# Designing an antibody Fv against ribosomal protein eL20

The target is large ribosomal subunit protein eL20 from the TACK group: MSNDVKIYRITGLMLIAQDKLPRWQKFIVEVRALKPEHAIEKVVSEIGGRHKVKRSNIKIVKVEEISLDEVQSKYVKDLSTITYMVI

The starting Fv, numbered sequentially along its heavy (H:) and light (L:) chains, is: VH: QVQLVQSGAEVKKPGASVKLSCKASGFTFTNYFMSWVRQAPGQGLEWMGEIDPQLGITNYAQKFQGRVTITADTSTSTAYMELSSLRSEDTAVYYCARHPIYILDESGKWTADDNMSWGQGTLVTVSS VL: DIQMTQSPSSLSASVGDKVTITCHASQGVLFFLAWYQQKPGKAPKPLIYATDTLASGVPSRFSGGGSGADYTLTISSLQPEDFATYYCQQLLNTPYTFGQGTKVEIK

Folding the sequences together gives this model.
């Protein structure tokens, strides 16, 4: 089993504007981690802290291990509707 | 209520292409990956590929790479799957499905939030 | 690709029996594991997702469990309507592969 640091892309949804007009906002976060569960924990914690969103309001849609060449390589131009981060 | 309604049965000759549709309703189409799964007569389920409708990003099983194209039209909330160079072994029922979503709660337990939904299936028959 | 192997491939059981079907992944799938029931001529019906979450409308006699690479579907008291083929699917990495299926027959 490899101990090399990997890059994970995590796609999810977070519930924003809960006190007004609640809506689900898509996010994509790329993160370095040893294992997918570590990557997920980092992302859930960062989203929760940065956007003030409880864990129950953060949904995970997809977890991918990606190569360095894939970081940001296929992003569409319409990032106004998607929260994108590298952490 | 979540619904996935697929196009009707097709009969094709070897070498032709087929394009199937899957119209979604009852959820925010752009928030979910959509996938295609097939089942040949008497056989198991076989995942073919998926699309993120918002970004146009696709992933295909290696077996279908080069022959399958999955697309989505967000204005009509419809996913499409096109399979080219048809052979008799492509005779199958083809399903679209909405990918499930997961929550990691405060205790570190995984739960699933939204039910996975499947379309009714579309029979494609390839015969000479 | 992650290979999914179900055991057994088929079984016969009586109404009221406890039935356990196992699903082994060629690598850990981090609880991203679903179970489906399929009856002849019908689309697969979701039973369990995320290892142990019952899909809407699924009777409580169905339960799921497991971790890492090894997962189970349990039917606590088999009913006549549970005659079907059951599939597992891993949902961690594409291609999202299925097990080969387990046919459950009622004696």
């Amino acid at each position: 089993m490899s101990n090399d640091v990997k890059i994970y892309r995590i796609t999810g949804l977070m519930l924003i504007a809960q006190d007004k007009l609640p809506r689900w906002q898509k996010f994509i976060v790329e993160v370095r981690a040893l294992k997918p569960e570590h990557a997920i924990e980092k992302v859930v914690s960062e989203i929760g802290g940065r956007h003030k969103v409880k864990r129950s309001n953060i949904k995970i849609v997809k977890v991918e291990e990606i190569s360095l060449d894939e970081v940001q390589s296929k992003y569409v131009k319409d990032l106004s509707t998607i929260t994108y981060m590298v952490i | 209520q979540v619904q996935l309604v697929q196009s009707g049965a097709e009969v094709k000759k070897p070498g032709a292409s087929v394009k199937l549709s899957c119209k979604a309703s009852g959820f925010t189409f752009t928030n979910y990956f959509m996938s295609w799964v097939r089942q040949a007569p008497g056989q198991g389920l076989e995942w073919m590929g998926e699309i993120d409708p918002q970004l146009g990003i696709t992933n295909y099983a290696q077996k279908f790479q080069g022959r399958v194209t999955i697309t989505a039209d967000t204005s009509t909330s419809t996913a499409y799957m096109e399979l080219s160079s048809l052979r008799s072994e492509d005779t199958a029922v083809y399903y679209c499905a909405r990918h499930p979503i997961y929550i990691l709660d405060e205790s570190g337990k995984w739960t699933a939030d939204d039910n996975m939904s499947w379309g009714q299936g579309t029979l494609v028959t390839v015969s000479s | 690709d992650i290979q999914m192997t179900q055991s057994p491939s088929s079984l016969s059981a009586s109404v009221g029996d406890k039935v356990t079907i196992t699903c082994h992944a060629s690598q850990g799938v981090l609880f991203f594991l679903a179970w489906y029931q399929q009856k002849p001529g019908k689309a697969p019906k979701p039973l369990i997702y995320a290892t142990d979450t019952l899909a809407s409308g699924v009777p409580s006699r169905f339960s799921g469990g497991g971790s890492g690479a090894d997962y189970t579907l349990t039917i606590s008291s088999l009913q006549p309507e549970d005659f079907a083929t059951y599939y597992c699917q891993q949902l961690l990495n594409t291609p999202y592969t299925f097990g080969q299926g387990t046919k459950v027959e009622i004696k």

All structures and effects on binding described here are computed, not measured.

## H:L55V, L:L30N, L:F32L and L:Y96S

What happens when these four CDR residues are replaced together?

Predicted binding is greatly reduced. In the parent, H:L55 rests on the target's V76, L:L30 on P36 and E37, and L:F32 on V63, while L:Y96 hydrogen-bonds to K62. The variant cannot be placed reliably on the target. Trimming several contacting side chains may remove too much support, but no single replacement can be blamed.

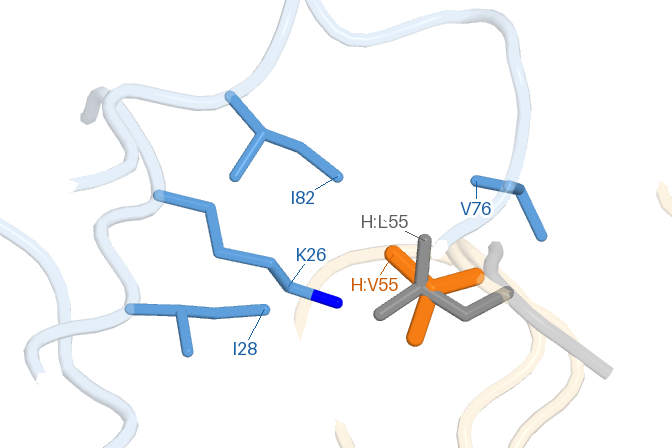
H:L55V, overlaid on the parent's pose near K26, I28, V76 and I82, with the old side chain gray, the new one orange and target residues blue. In every panel, a dashed line is a polar contact in that particular model; some don't hold up in repeat predictions, and the text doesn't count them.

## H:F33D

How does an acid fare in place of this CDR-H1 ring?

Predicted binding is essentially unchanged, so the parent stays. H:F33 lies against the target's V61 and K62, whereas D gives up V61 and forms a salt bridge with K62. Elsewhere, CDR-H2 gains contacts with K74 and E64, but H:D113 loses its salt bridge to K59. The gains and losses may cancel.

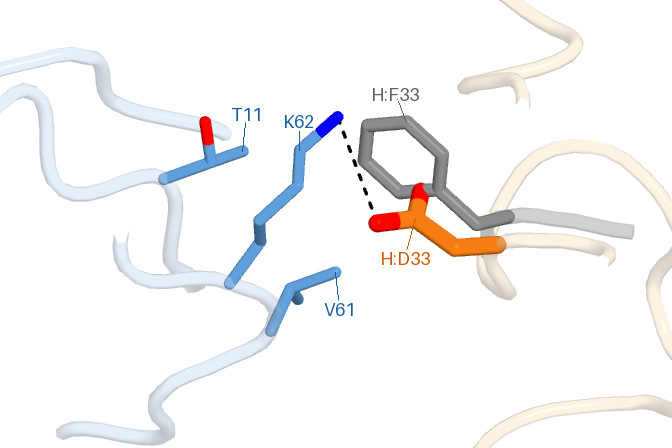
H:F33D with target residues T11, V61 and K62.

## H:E106W

What does a large aromatic do at this CDR-H3 position?

It is predicted to impair binding. H:E106 lies against the target's R55, but W finds no lasting contact. The H:D113 salt bridge to K59 and the contact of L:F32 with V63 also disappear. An acid plausibly suits these basic surroundings better than a ring with nothing to rest on.

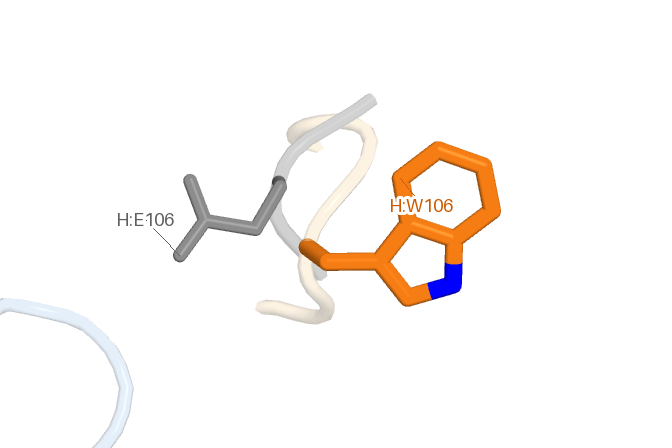
H:E106W, with the parent overlaid on the variant's pose and no target residue close enough to draw.

## H:Y102S and H:D114N

How does CDR-H3 respond to giving up a ring and a charge?

Predicted binding is reduced. The backbone hydrogen bond between H:102 and the target's I60 survives. H:D114 only grazes K59, N makes no stable contact, and L:F32 leaves V63. These small shifts do not clearly explain the decline or assign it to either replacement.

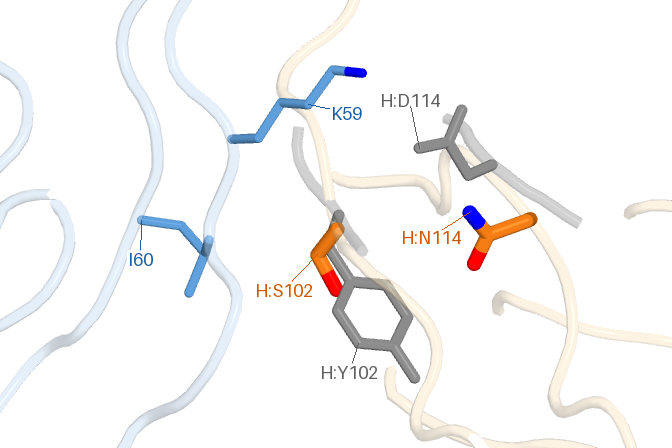
H:Y102S and H:D114N with target residues K59 and I60.

## H:N31F

What follows when a small polar CDR-H1 residue becomes aromatic?

Predicted binding is improved, and this variant becomes the parent. H:N31 touches the target's L13, while F reaches both L13 and W24. The ring probably covers this hydrophobic patch on the strands better than an amide can, outweighing the lost contact of L:F32 with V63.

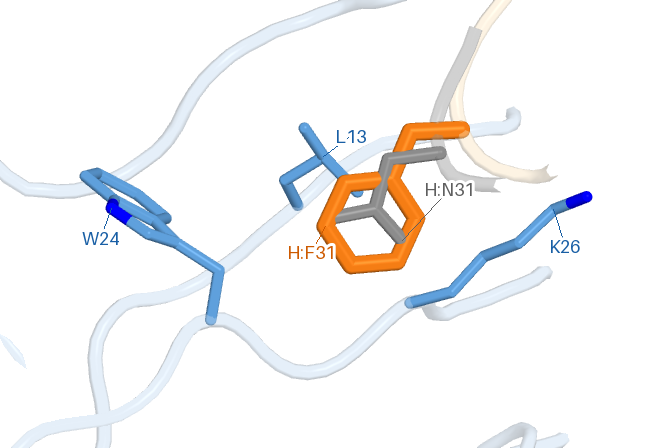
H:N31F with target residues L13, W24 and K26.

## H:D52N and L:Y96H

What is the effect of changing two partners of target lysines?

The pair is predicted to impair binding severely. H:D52 in CDR-H2 forms a salt bridge with K26, which neutral N no longer holds. In CDR-L3, the new histidine still touches K62 but lacks the hydrogen bond of L:Y96. CDR-H3 also loses contacts with I60 and V44. Either lost polar link could account for the drop.

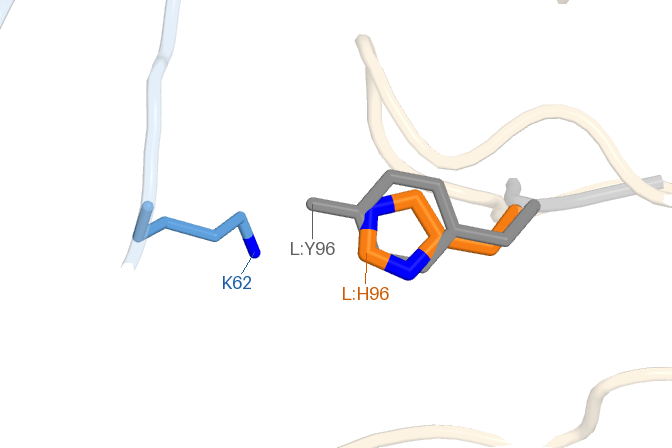
L:Y96H with target residue K62.

## H:L55V and H:H99N

How does a shorter CDR-H2 side chain fare alongside a CDR-H3 replacement?

Together they are predicted to improve binding, and both are carried forward. In this parent H:L55 sits against the target's Y75 and I82, while V merely brushes I28, V76 and I82. Neither residue at H:99 holds the target. H:N59 gains a hydrogen bond to E64, though H:E50 comes close to that same negative charge. The contacts leave the gain largely unexplained.

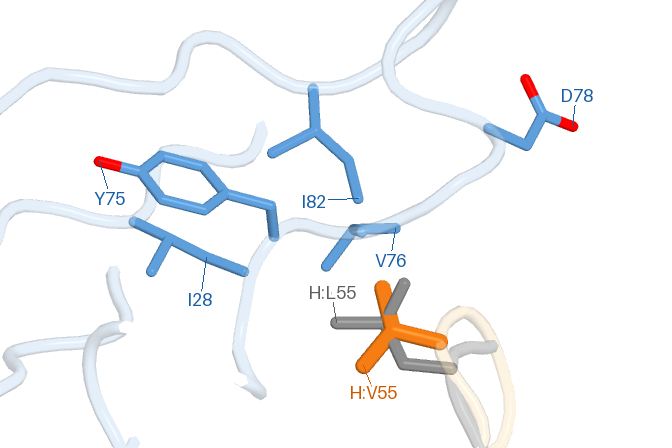
H:L55V with target residues I28, Y75, V76, D78 and I82.

## H:D52Y

What happens if this CDR-H2 acid alone becomes a ring?

Predicted binding falls sharply. Y leans on the target's T11 and gives up the salt bridge to K26. The hydrogen bonds from the H:T30 backbone to K26 and from H:N59 to E64 go too. Since the variant with N here also fared badly, the likely requirement is a compact negative partner for K26.

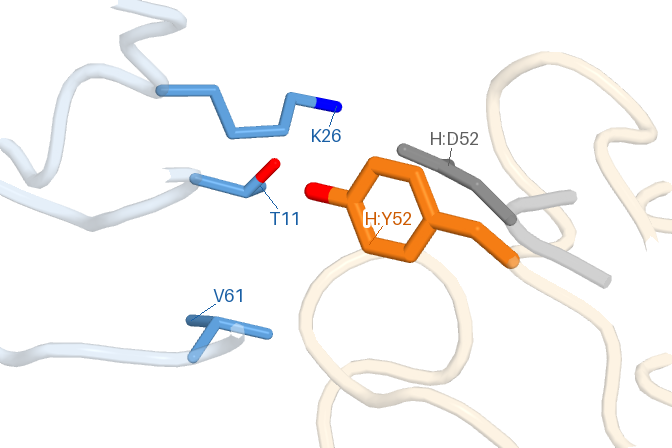
H:D52Y with target residues T11, K26 and V61.

## H:Y102D

How does a short acid perform where CDR-H3 meets the target's strand?

Predicted binding is reduced. D keeps the backbone hydrogen bond to I60 but loses the snug contact that H:Y102 makes with that residue. A short charged group is probably poor cover for isoleucine, which also fits the earlier result with S.

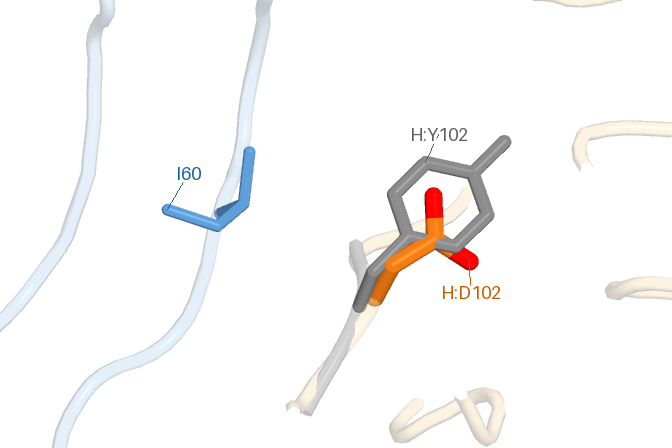
H:Y102D with target residue I60.

## H:E50N and L:F32R

What results from neutralizing a CDR-H2 acid and putting a base in CDR-L1?

This variant is predicted to impair binding greatly. H:E50 forms a salt bridge with the target's K62, which N scarcely reaches, and L:Y96 loses its hydrogen bond to that lysine too. L:F32 rests on I40 in this parent, whereas R only skims I40 and I60. Both a charge pair and a hydrophobic contact are lost, so either replacement may be responsible.

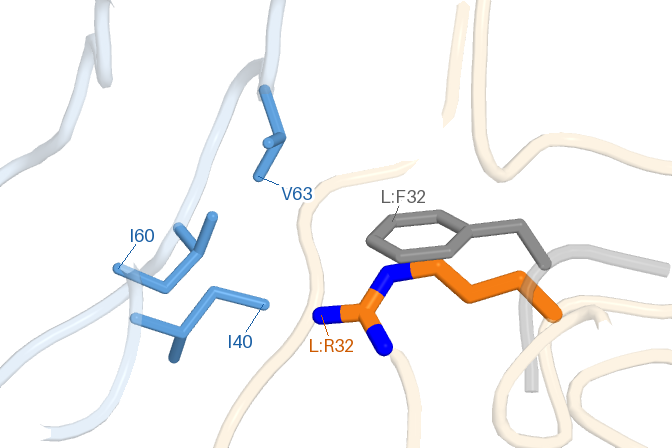
L:F32R with target residues I40, I60 and V63.

## H:Y102K and L:L92Y

What do a lysine in CDR-H3 and a tyrosine in CDR-L3 bring?

Predicted binding stays about level, and neither is kept. Like Y, K at H:102 both hydrogen-bonds through its backbone to the target's I60 and lies against it, perhaps because its long hydrocarbon stem can stand in for the ring. L:L92Y trades contact with P36 for a hydrogen bond to E37, while H:D113 lets go of K59. Opposing effects could be hidden here.

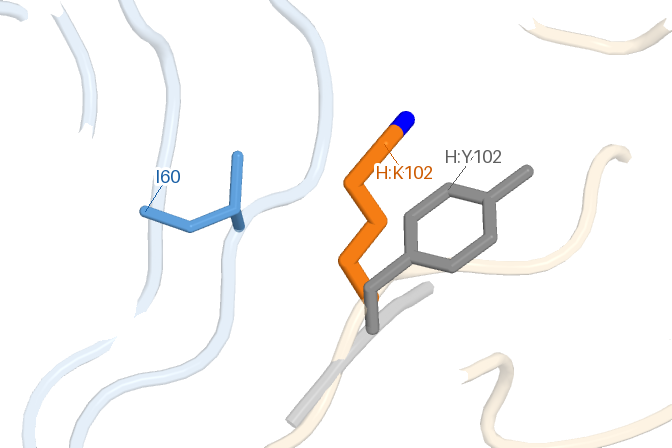
H:Y102K with target residue I60.

## H:V55L, H:I57Y, H:L104Q and L:N93R

How do two larger CDR-H2 residues fare with polar replacements in CDR-H3 and CDR-L3?

Predicted binding is improved, and all four pass into the new parent. The restored H:L55 nestles against the target's Y75, L79 and I82, where V made only glancing contacts. H:I57 touched R9, whereas Y lies against Y75 and E64 and hydrogen-bonds to E64, which H:N59 releases. H:104 remains marginal near R55 and S56, and L:93 has no lasting contact either way. The fuller CDR-H2 fit is a plausible cause, but is not isolated.

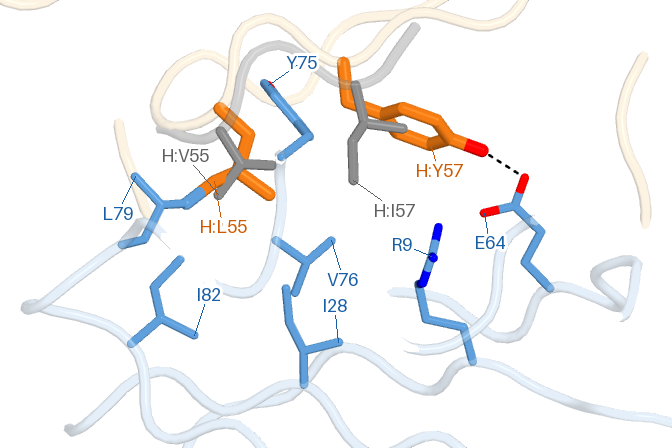
H:V55L and H:I57Y with target residues R9, I28, E64, Y75, V76, L79 and I82.

## H:I103T and L:L30I

What comes of a hydroxyl in CDR-H3 and a leucine isomer in CDR-L1?

Predicted binding is effectively unchanged, and the parent is retained. H:I103T exchanges contact with the target's K59 for a hydrogen bond to the S56 backbone, apparently an even trade. At L:30, I covers P36 and E37 just as L does.

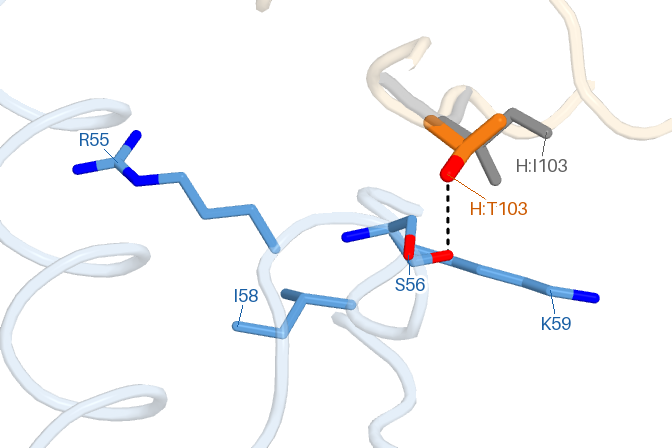
H:I103T with target residues R55, S56, I58 and K59.

## H:E50N, H:I101E, H:Y102F and H:I103V

What happens when an acid leaves CDR-H2 and three CDR-H3 neighbors change?

Predicted binding is much reduced. H:E50N again forfeits the salt bridge to the target's K62. H:I101E gains one with K59 but abandons V61, H:Y102F keeps only its backbone bond to I60, and H:I103V shifts from K59 to S56. H:L55 also slips off Y75 and I82. Both variants carrying H:E50N fare poorly, which suggests that the K62 bridge matters without proving it.

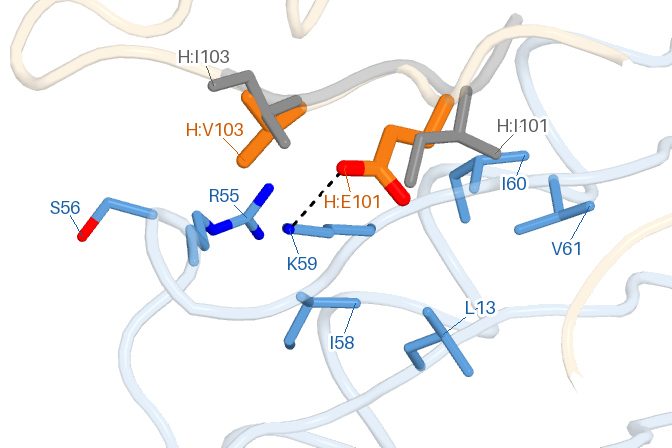
H:I101E and H:I103V with target residues L13, R55, S56, I58, K59, I60 and V61.

## H:Q104L

Does returning this CDR-H3 position to leucine make a difference?

Predicted binding is about the same, so Q stays. H:Q104 only brushes the target's V44, R55 and S56, while L settles against R55. This suggests that H:L104Q contributed little to the earlier gain.

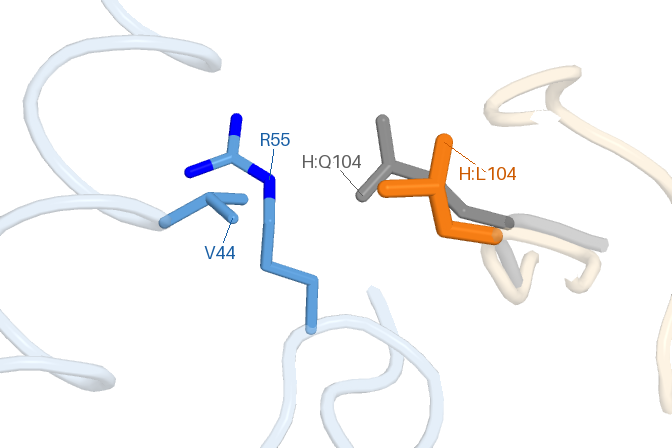
H:Q104L with target residues V44 and R55.

## H:L55I

Does the branching of this CDR-H2 side chain matter?

Predicted binding shows no real change, and L is kept. I preserves the contacts with the target's Y75 and L79, loses I82 and adds a hydrogen bond to Y75 involving the backbone. This hydrophobic patch seems to accept either shape.

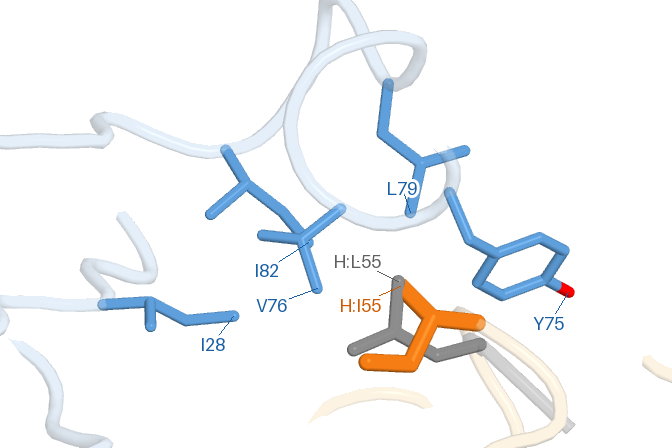
H:L55I with target residues I28, Y75, V76, L79 and I82.

## H:Q54V

What happens when this CDR-H2 amide becomes a small hydrophobe?

The replacement leaves predicted binding roughly unchanged and is not adopted. H:Q54 hydrogen-bonds to the target's K26 and T81 and touches I82, while V simply rests against K26. Those hydrogen bonds may offer little advantage over bonds to water.

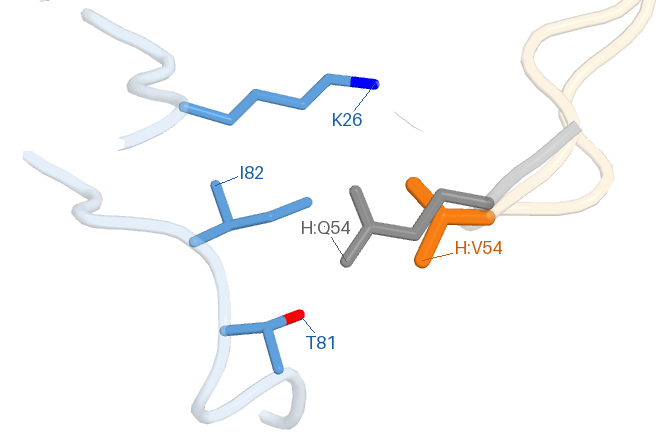
H:Q54V with target residues K26, T81 and I82.

## H:G56L, H:Y57F, H:Y102L and L:L30Y

How does the parent respond to these replacements across three loops?

They are predicted to impair binding substantially. Without its hydroxyl, H:57 loses the hydrogen bond to the target's E64 and moves from E64 and Y75 to V76. H:L55 also leaves Y75. H:56 has no stable contact before or after, though replacing glycine may strain the loop. H:Y102L preserves the I60 contacts, and L:L30Y keeps E37 but loses P36. A new salt bridge from L:R93 to E65 does not compensate. Disruption of CDR-H2 is one possible cause.

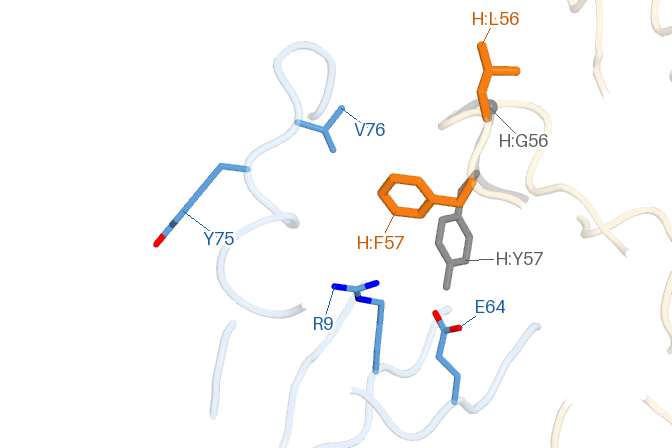
H:Y57F and H:G56L with target residues R9, E64, Y75 and V76.

## What eL20 wants from a binder

The best design carries H:N31F, H:I57Y, H:H99N, H:L104Q and L:N93R. Its interface is modelled with confidence, and its predicted binding is greatly improved over the start.

Its sequence is: VH: QVQLVQSGAEVKKPGASVKLSCKASGFTFTFYFMSWVRQAPGQGLEWMGEIDPQLGYTNYAQKFQGRVTITADTSTSTAYMELSSLRSEDTAVYYCARNPIYIQDESGKWTADDNMSWGQGTLVTVSS VL: DIQMTQSPSSLSASVGDKVTITCHASQGVLFFLAWYQQKPGKAPKPLIYATDTLASGVPSRFSGGGSGADYTLTISSLQPEDFATYYCQQLLRTPYTFGQGTKVEIK

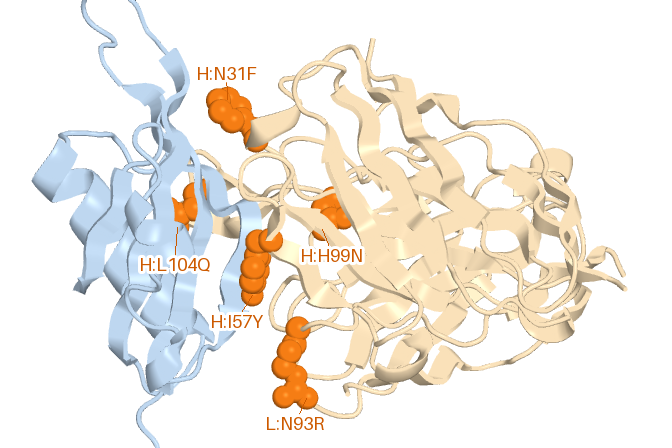
The final complex, with the target pale blue, the binder pale orange and side chains that differ from the start as orange spheres.

The predictions favor acids facing the target's strand lysines. The clearest case is H:D52 with K26. H:E50 and L:Y96 also appear important for holding K62, although neither was replaced alone.

They also favor cover for hydrophobic patches: an aromatic at H:31 over L13 and W24, and L or I at H:55 against Y75 and L79, though V can be accommodated. H:Y57 suits its site by combining a ring for Y75 with a hydroxyl for E64. CDR-H3 holds I60 through the backbone of H:102, where a side chain long enough to cover I60 seems preferable. H:I101, H:W110, L:L30 and L:F32 complete the modelled surface over V61 and the helix from P36 to V44.

H:33, H:54, H:103 and H:104 tolerate some change. The predictions argue against removing the acids that meet K26 and K62, placing short polar residues at H:102, putting W at H:106, or trimming several contacting side chains at once.